The target is the Replication factor A C-terminal domain-containing protein from Dioscorea zingiberensis.

Target sequence: MAALKQPWTTLCTIMAADTSNLTYRVCSLCDRTLPDSPSDSPCPSCIHRTSSPGSHRRFRLLLSIATTDRALIVVCFDRAARVLFGCSADEFLQLDPSSALKVGQMMVGEICRITLKPPTNGNAQHLRVVSIEPLRSEFLPVITRLRTISETGTS

Starting minibinder sequence: MSFYEFTEEEQEEAKALAEELAKLSPDEQKKIIRFYLNKDPESARIIQLAIRFLLKRLAEKEKEER

All structures and binding outcomes here are computed predictions, and none has been tested by experiment.

The first design mutates R to M at position 52, in the binder's third helix. Against the running best, so far the starting sequence, it wins on predicted affinity by a wide margin. R52 lies against the target loop residues T68 and D69. M52 keeps both and adds target R70, while binder L55 gains contact with target T68. A plausible inference is that a long, positively charged side chain sits poorly beside R70, and that replacing it lets the helix settle against the loop. M52 is carried forward.

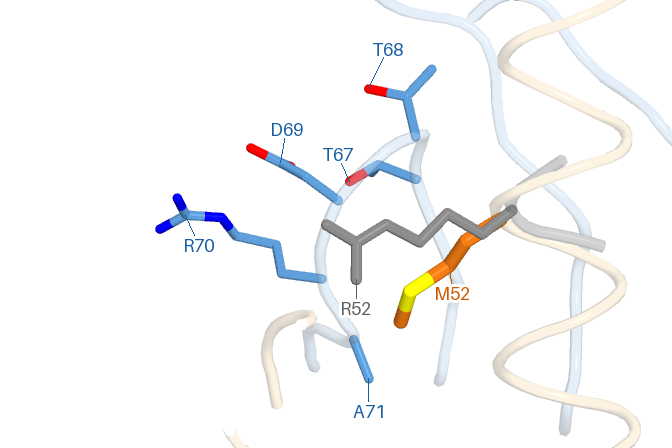
R to M at position 52 near target T68, D69 and R70, with the old side chain in gray, the new one in orange and target residues in blue. In every panel, a dashed line is a polar contact in that particular model; some don't hold up in repeat predictions, and the text doesn't count them.

The next design combines K to E at position 30, in the second helix, with A to S at position 59, in the third. Their effect on predicted binding is strongly detrimental, and the variant cannot be placed reliably on the target. Binder K30 forms a salt bridge with target E110, whereas A59 only grazes target L11. Replacing an attractive charge pair with neighboring acids is the likelier cause, although the mutations are not separated. Both are discarded.

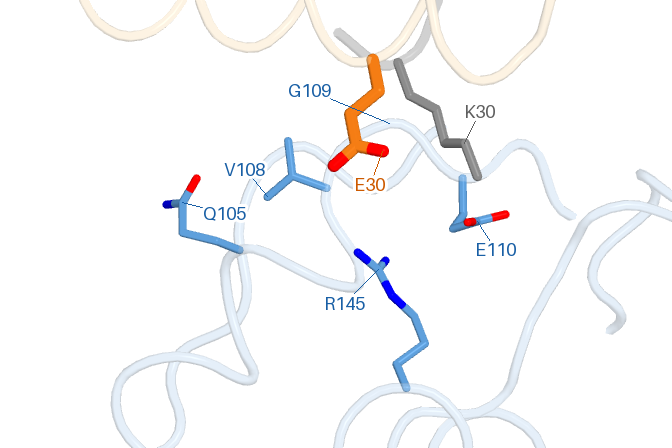
K to E at position 30 near target G109 and E110, with the variant laid onto the earlier design's pose.

With Q to Y at position 48 and L to G at position 55, both in the third helix, the modelled grip on the target is far looser than before. Again, no dependable binding arrangement emerges. Binder Q48 rests on target M15, and L55 covers target L11, C12, T67 and T68. Glycine removes that hydrophobic side chain and tends to weaken helices, while tyrosine may crowd M15. Either could contribute, and neither is kept.

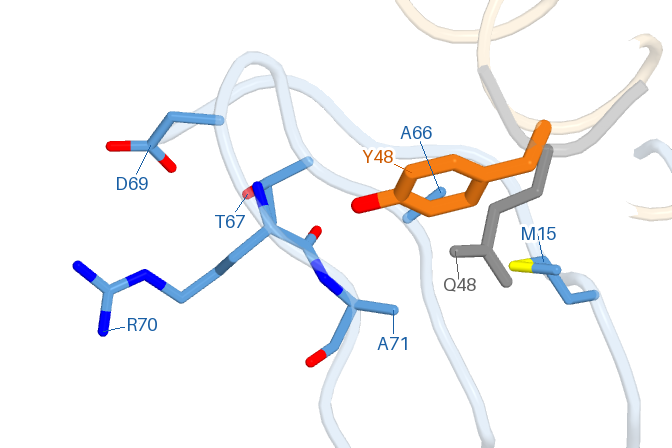
Q to Y at position 48 near target M15, A66 and A71.

After A to E at position 59, predicted affinity is maintained. Binder A59 brushes target L11, and E59 makes similarly faint contact with L11 and T68. The position appears peripheral enough to accept a charge without benefit or penalty. A59 stays.

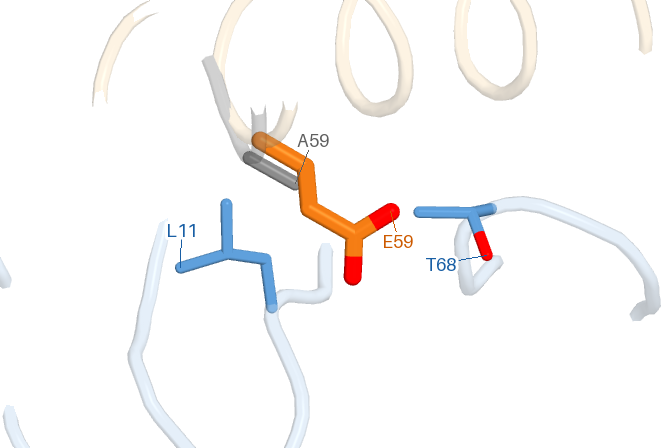
A to E at position 59 near target L11 and T68.

Swapped into the running best, F to M at position 3 and P to Y at position 26 boost predicted binding. In the binder's N-terminal loop, F3 has no persistent target contact, whereas M3 lies against target D69 and forms a backbone-to-backbone hydrogen bond with it. In the second helix, P26 touches target R136 and E138. Y26 retains these, extends over target E110 and I111, and hydrogen bonds to E110 and the I111 backbone. Elsewhere, binder N38 gains a hydrogen bond to target Q105 and binder I51 reaches target M15, while binder Q29 loses its bond to target R136. Tyrosine's broad ring and hydroxyl seem suited to this partly polar patch, but the gain belongs to the pair. Both mutations enter the running best.

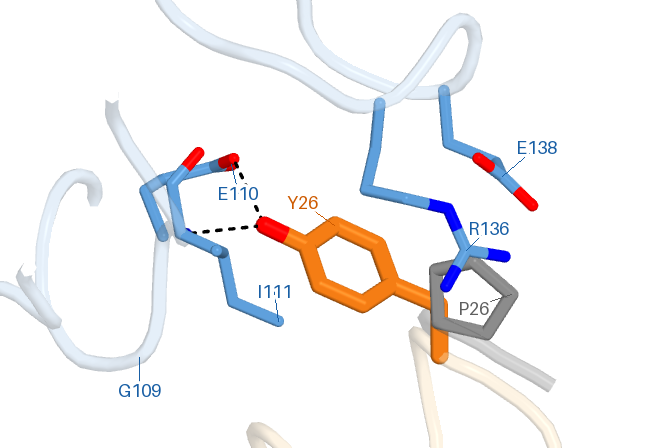
P to Y at position 26 near target E110, I111, R136 and E138.

Against the running best, a design with R to W at position 34 and L to F at position 55 loses heavily on predicted affinity. In the second helix, W34 touches target Q105 and V108 just as R34 does. F55 keeps target L11 and T68 and gains I111, but gives up C12 and T67. The backbone hydrogen bonds from binder M1 to target A71 and from binder M3 to target D69 also disappear. A rigid ring may fit poorly in the space leucine fills, though the bulky tryptophan could share the blame. Neither is adopted.

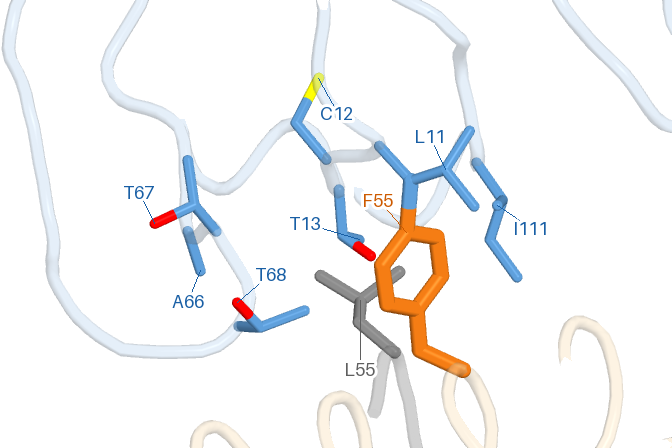
L to F at position 55 near target L11, C12, T67, T68 and I111.

The effect of M to E at position 52 on modelled binding is neutral. E52 meets the same target residues as M52, namely T68, D69 and R70, although the binder's N-terminal backbone bonds are lost. Since an acid serves about as well as methionine, the earlier gain here probably reflects removal of arginine more than added hydrophobicity. M52 is retained.

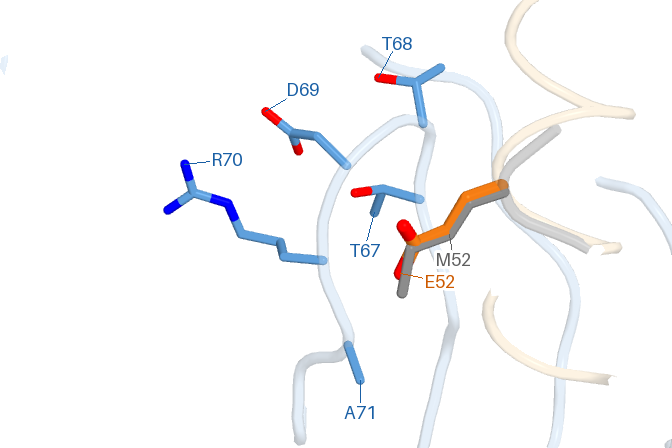
M to E at position 52 near target T68, D69 and R70.

With S to T at position 2, the predicted grip is no tighter or looser than before. Binder S2, in the N-terminal loop, skims target D69 and R70, and T2 makes firmer contact with R70. An extra methyl group against a flexible, charged side chain probably buries too little surface to matter. S2 stays.

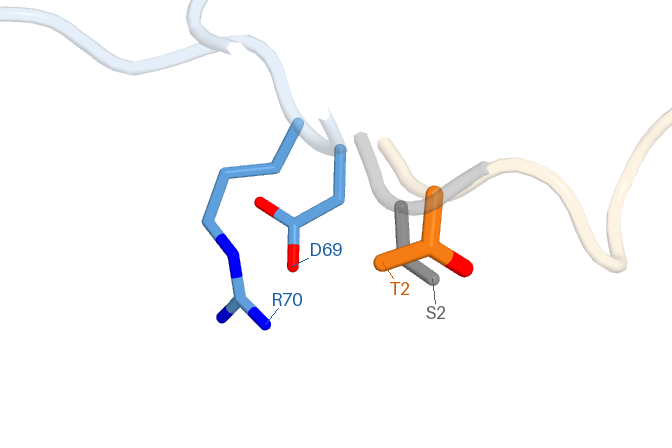
S to T at position 2 near target D69 and R70.

When M to L at position 1 is combined with L to M at position 55, computed affinity is maintained. Binder L1 preserves the hydrogen bond to target A71, as expected for an interaction between backbones. M55 keeps all of leucine's partners and adds target I111, suggesting that a flexible aliphatic chain can adapt to this site. Meanwhile, binder Y26 exchanges its I111 contacts for a hydrogen bond to target R145, and binder N38 loses its bond to target Q105. The running best is unchanged.

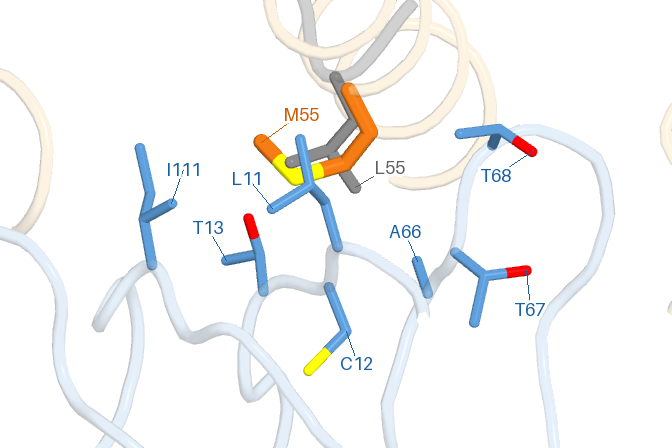
L to M at position 55 near target L11, C12, T67, T68 and I111.

Swapped into the running best, M to I at position 52 does not appreciably alter predicted binding. I52 still lies along target T68, D69 and R70. Binder Q48 gains contact with target A71, while binder M3 comes away from target D69. Tolerance of a branched side chain further suggests that position 52 needs no exact shape once arginine is gone. M52 remains.

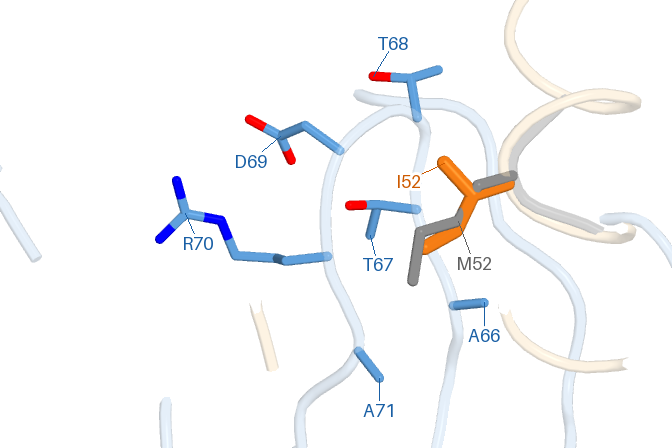
M to I at position 52 near target T68, D69 and R70.

Against the running best, the design with L to A at position 37 and N to W at position 38 loses on predicted affinity. In the binder's second helix, L37 contacts target M15 and N38 hydrogen bonds to target Q105, but neither replacement holds a stable contact. Binder M3 also leaves target D69. Alanine is probably too short to cover M15, and tryptophan's bulk adds no packing in return. The N38 bond has already been lost once without penalty, which points tentatively to position 37, but neither mutation is isolated. Both are dropped.

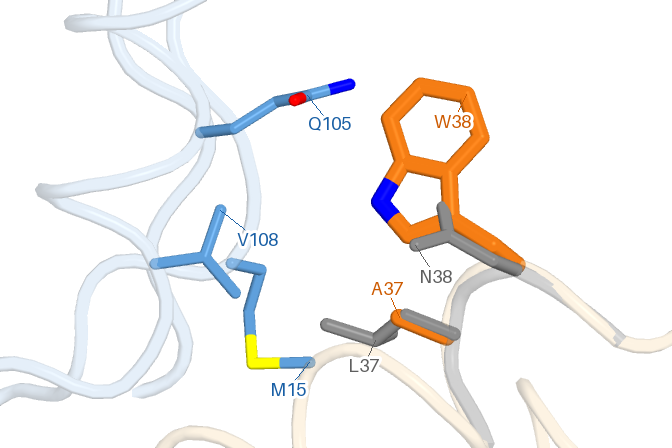
N to W at position 38 and L to A at position 37 near target M15, Q105 and V108.

The effect of K to R at position 56, in the third helix, on predicted binding is neutral. R56 keeps lysine's contact with target T68 and adds a hydrogen bond to its backbone, while binder Y26 loses its contacts with target I111. The charge is conserved, and the new bond may do little more than replace one to water. K56 stays.

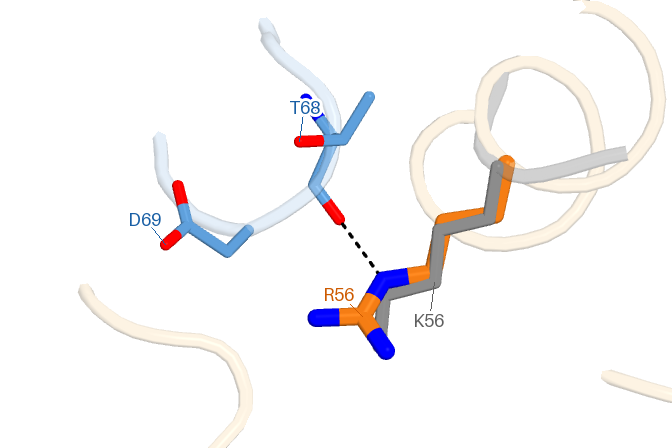
K to R at position 56 near target T68 and D69.

With L to M at position 55 alone, the modelled grip is about as tight as before. M55 again covers target L11, C12, T67 and T68 and reaches I111, with the same shifts at binder Y26 and N38 seen alongside the position 1 mutation. Methionine thus appears to be an equivalent filler for this site, and its extra reach brings no net gain. L55 is retained.

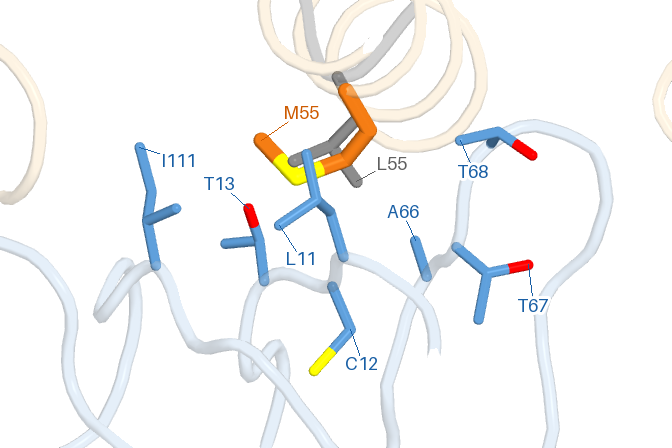
L to M at position 55 near target L11, C12, T67, T68 and I111.

After Y to W at position 26, predicted affinity is maintained. W26 lacks tyrosine's hydrogen bonds and lies against target I111, L135 and R136. Binder K30 loses its salt bridge to target E110, while binder D27 forms one with target R136 but also approaches the like-charged target E138. The larger ring and the rearranged charges may offset the lost bonds, so the tyrosine hydroxyl does not look essential. Y26 stays.

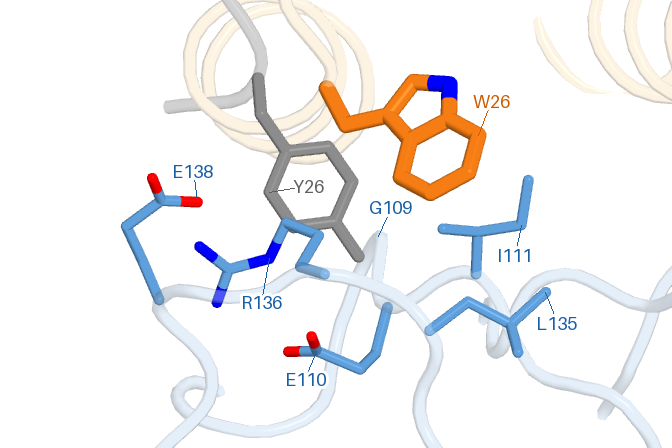
Y to W at position 26 near target E110, I111, L135 and R136.

Swapped into the running best, S to Y at position 2 leaves computed binding essentially unaltered. Where serine makes only glancing contact, Y2 rests against target R70 and hydrogen bonds to it, and binder M52 also reaches target A71. As with threonine, closer contact from this probably mobile terminus yields no clear benefit. S2 is kept.

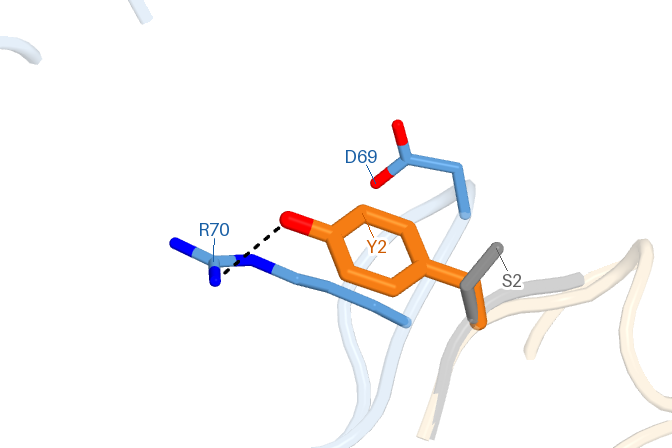
S to Y at position 2 near target D69 and R70.

Against the running best, the design with R to H at position 34 ties on predicted affinity. H34 preserves contact with target Q105 and V108. Binder N38 loses its bond to Q105 and Y26 leaves target I111, while binder Q29 and K30 gain hydrogen bonds to target R136 and the M106 backbone, respectively. Arginine's length and full positive charge seem unnecessary here. R34 remains.

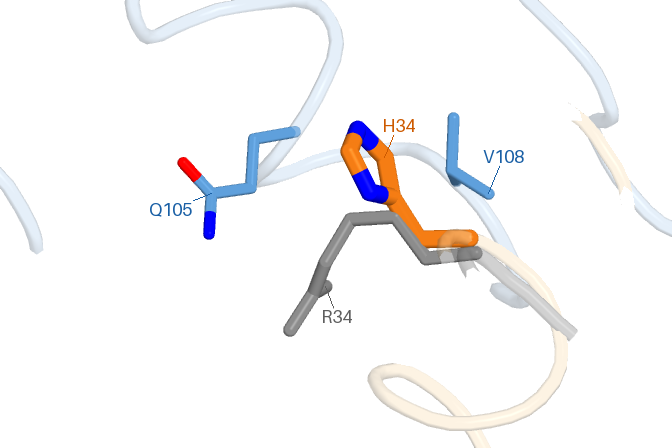
R to H at position 34 near target Q105 and V108.

The effect of R to A at position 34 on modelled binding is neutral. A34 loses target Q105 and scarcely reaches V108, and the same Q29 and K30 hydrogen bonds appear. Tolerance of this truncation suggests that the R34 side chain contributes little, although it does not show that something as large as tryptophan is harmless. The mutation is not carried forward.

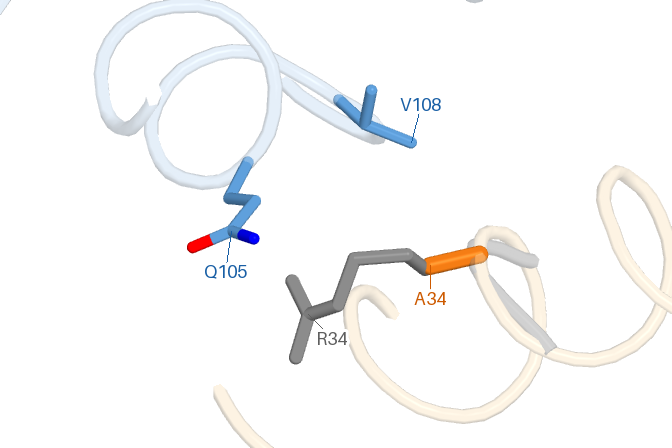
R to A at position 34 near target Q105 and V108.

With Y to L at position 26 and A to E at position 59, the predicted grip is looser than before. L26 touches target L135 and R136 but loses E110, I111 and E138, along with tyrosine's hydrogen bonds. E59 only brushes target T10, L11 and T68. Elsewhere, binder I51 loses target M15, and binder K30 sits near the like-charged target R136. Because the position 59 mutation is neutral alone in an earlier background, leucine is the likelier cause, perhaps because it covers less of the patch than an aromatic ring. Neither mutation is kept.

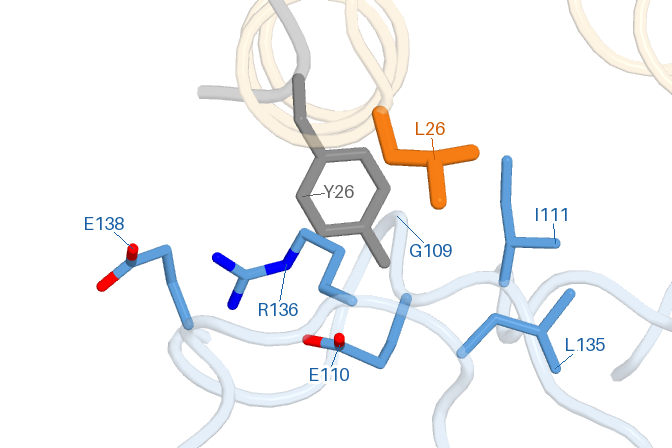
Y to L at position 26 near target E110, I111, L135, R136 and E138.

The best design overall carries F to M at position 3, P to Y at position 26 and R to M at position 52. It is predicted to bind far better than the starting design, and its interface is modelled with confidence.

Final sequence: MSMYEFTEEEQEEAKALAEELAKLSYDEQKKIIRFYLNKDPESARIIQLAIMFLLKRLAEKEKEER

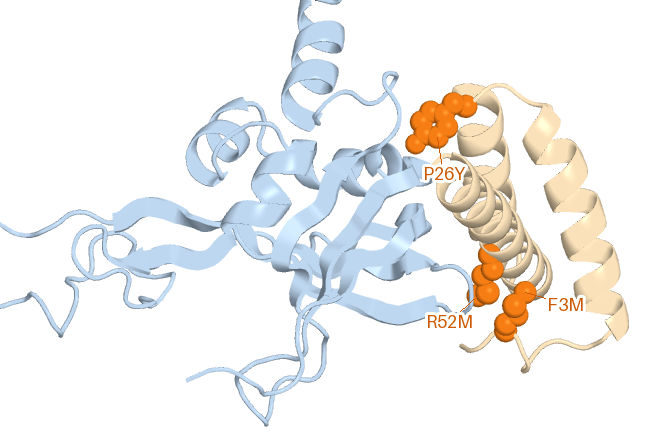
The final complex, with the target in pale blue, the binder in pale orange and the side chains that differ from the start as orange spheres.

On this target, the predictions favor a binder that lays aliphatic side chains across the strands and the adjoining T67–R70 loop. Binder position 55 suits leucine or methionine against target L11, C12, T67 and T68. Position 52 accepts methionine, isoleucine or glutamate, and replacing its arginine gives the clearest predicted gain. An aromatic residue, tyrosine or tryptophan, is favored at position 26 near target I111 and R136. Lysine at position 30 opposite target E110 and leucine at position 37 over target M15 appear worth preserving, though the evidence comes from paired mutations. Binder I33, I51 and L58 add hydrophobic contacts and E62 pairs with target R113, but their importance is untested.

The binder's N-terminus forms backbone bonds with target D69 and A71, yet these can lapse without a predicted penalty, and positions 2, 34, 56 and 59 tolerate some substitution without gain. Beyond arginine at 52, the predictions caution against an acid at 30, glycine or phenylalanine at 55, alanine at 37 and leucine at 26. Each of these others is seen only with a second mutation, so tyrosine at 48, tryptophan at 34 or 38 and serine at 59 are not cleared either.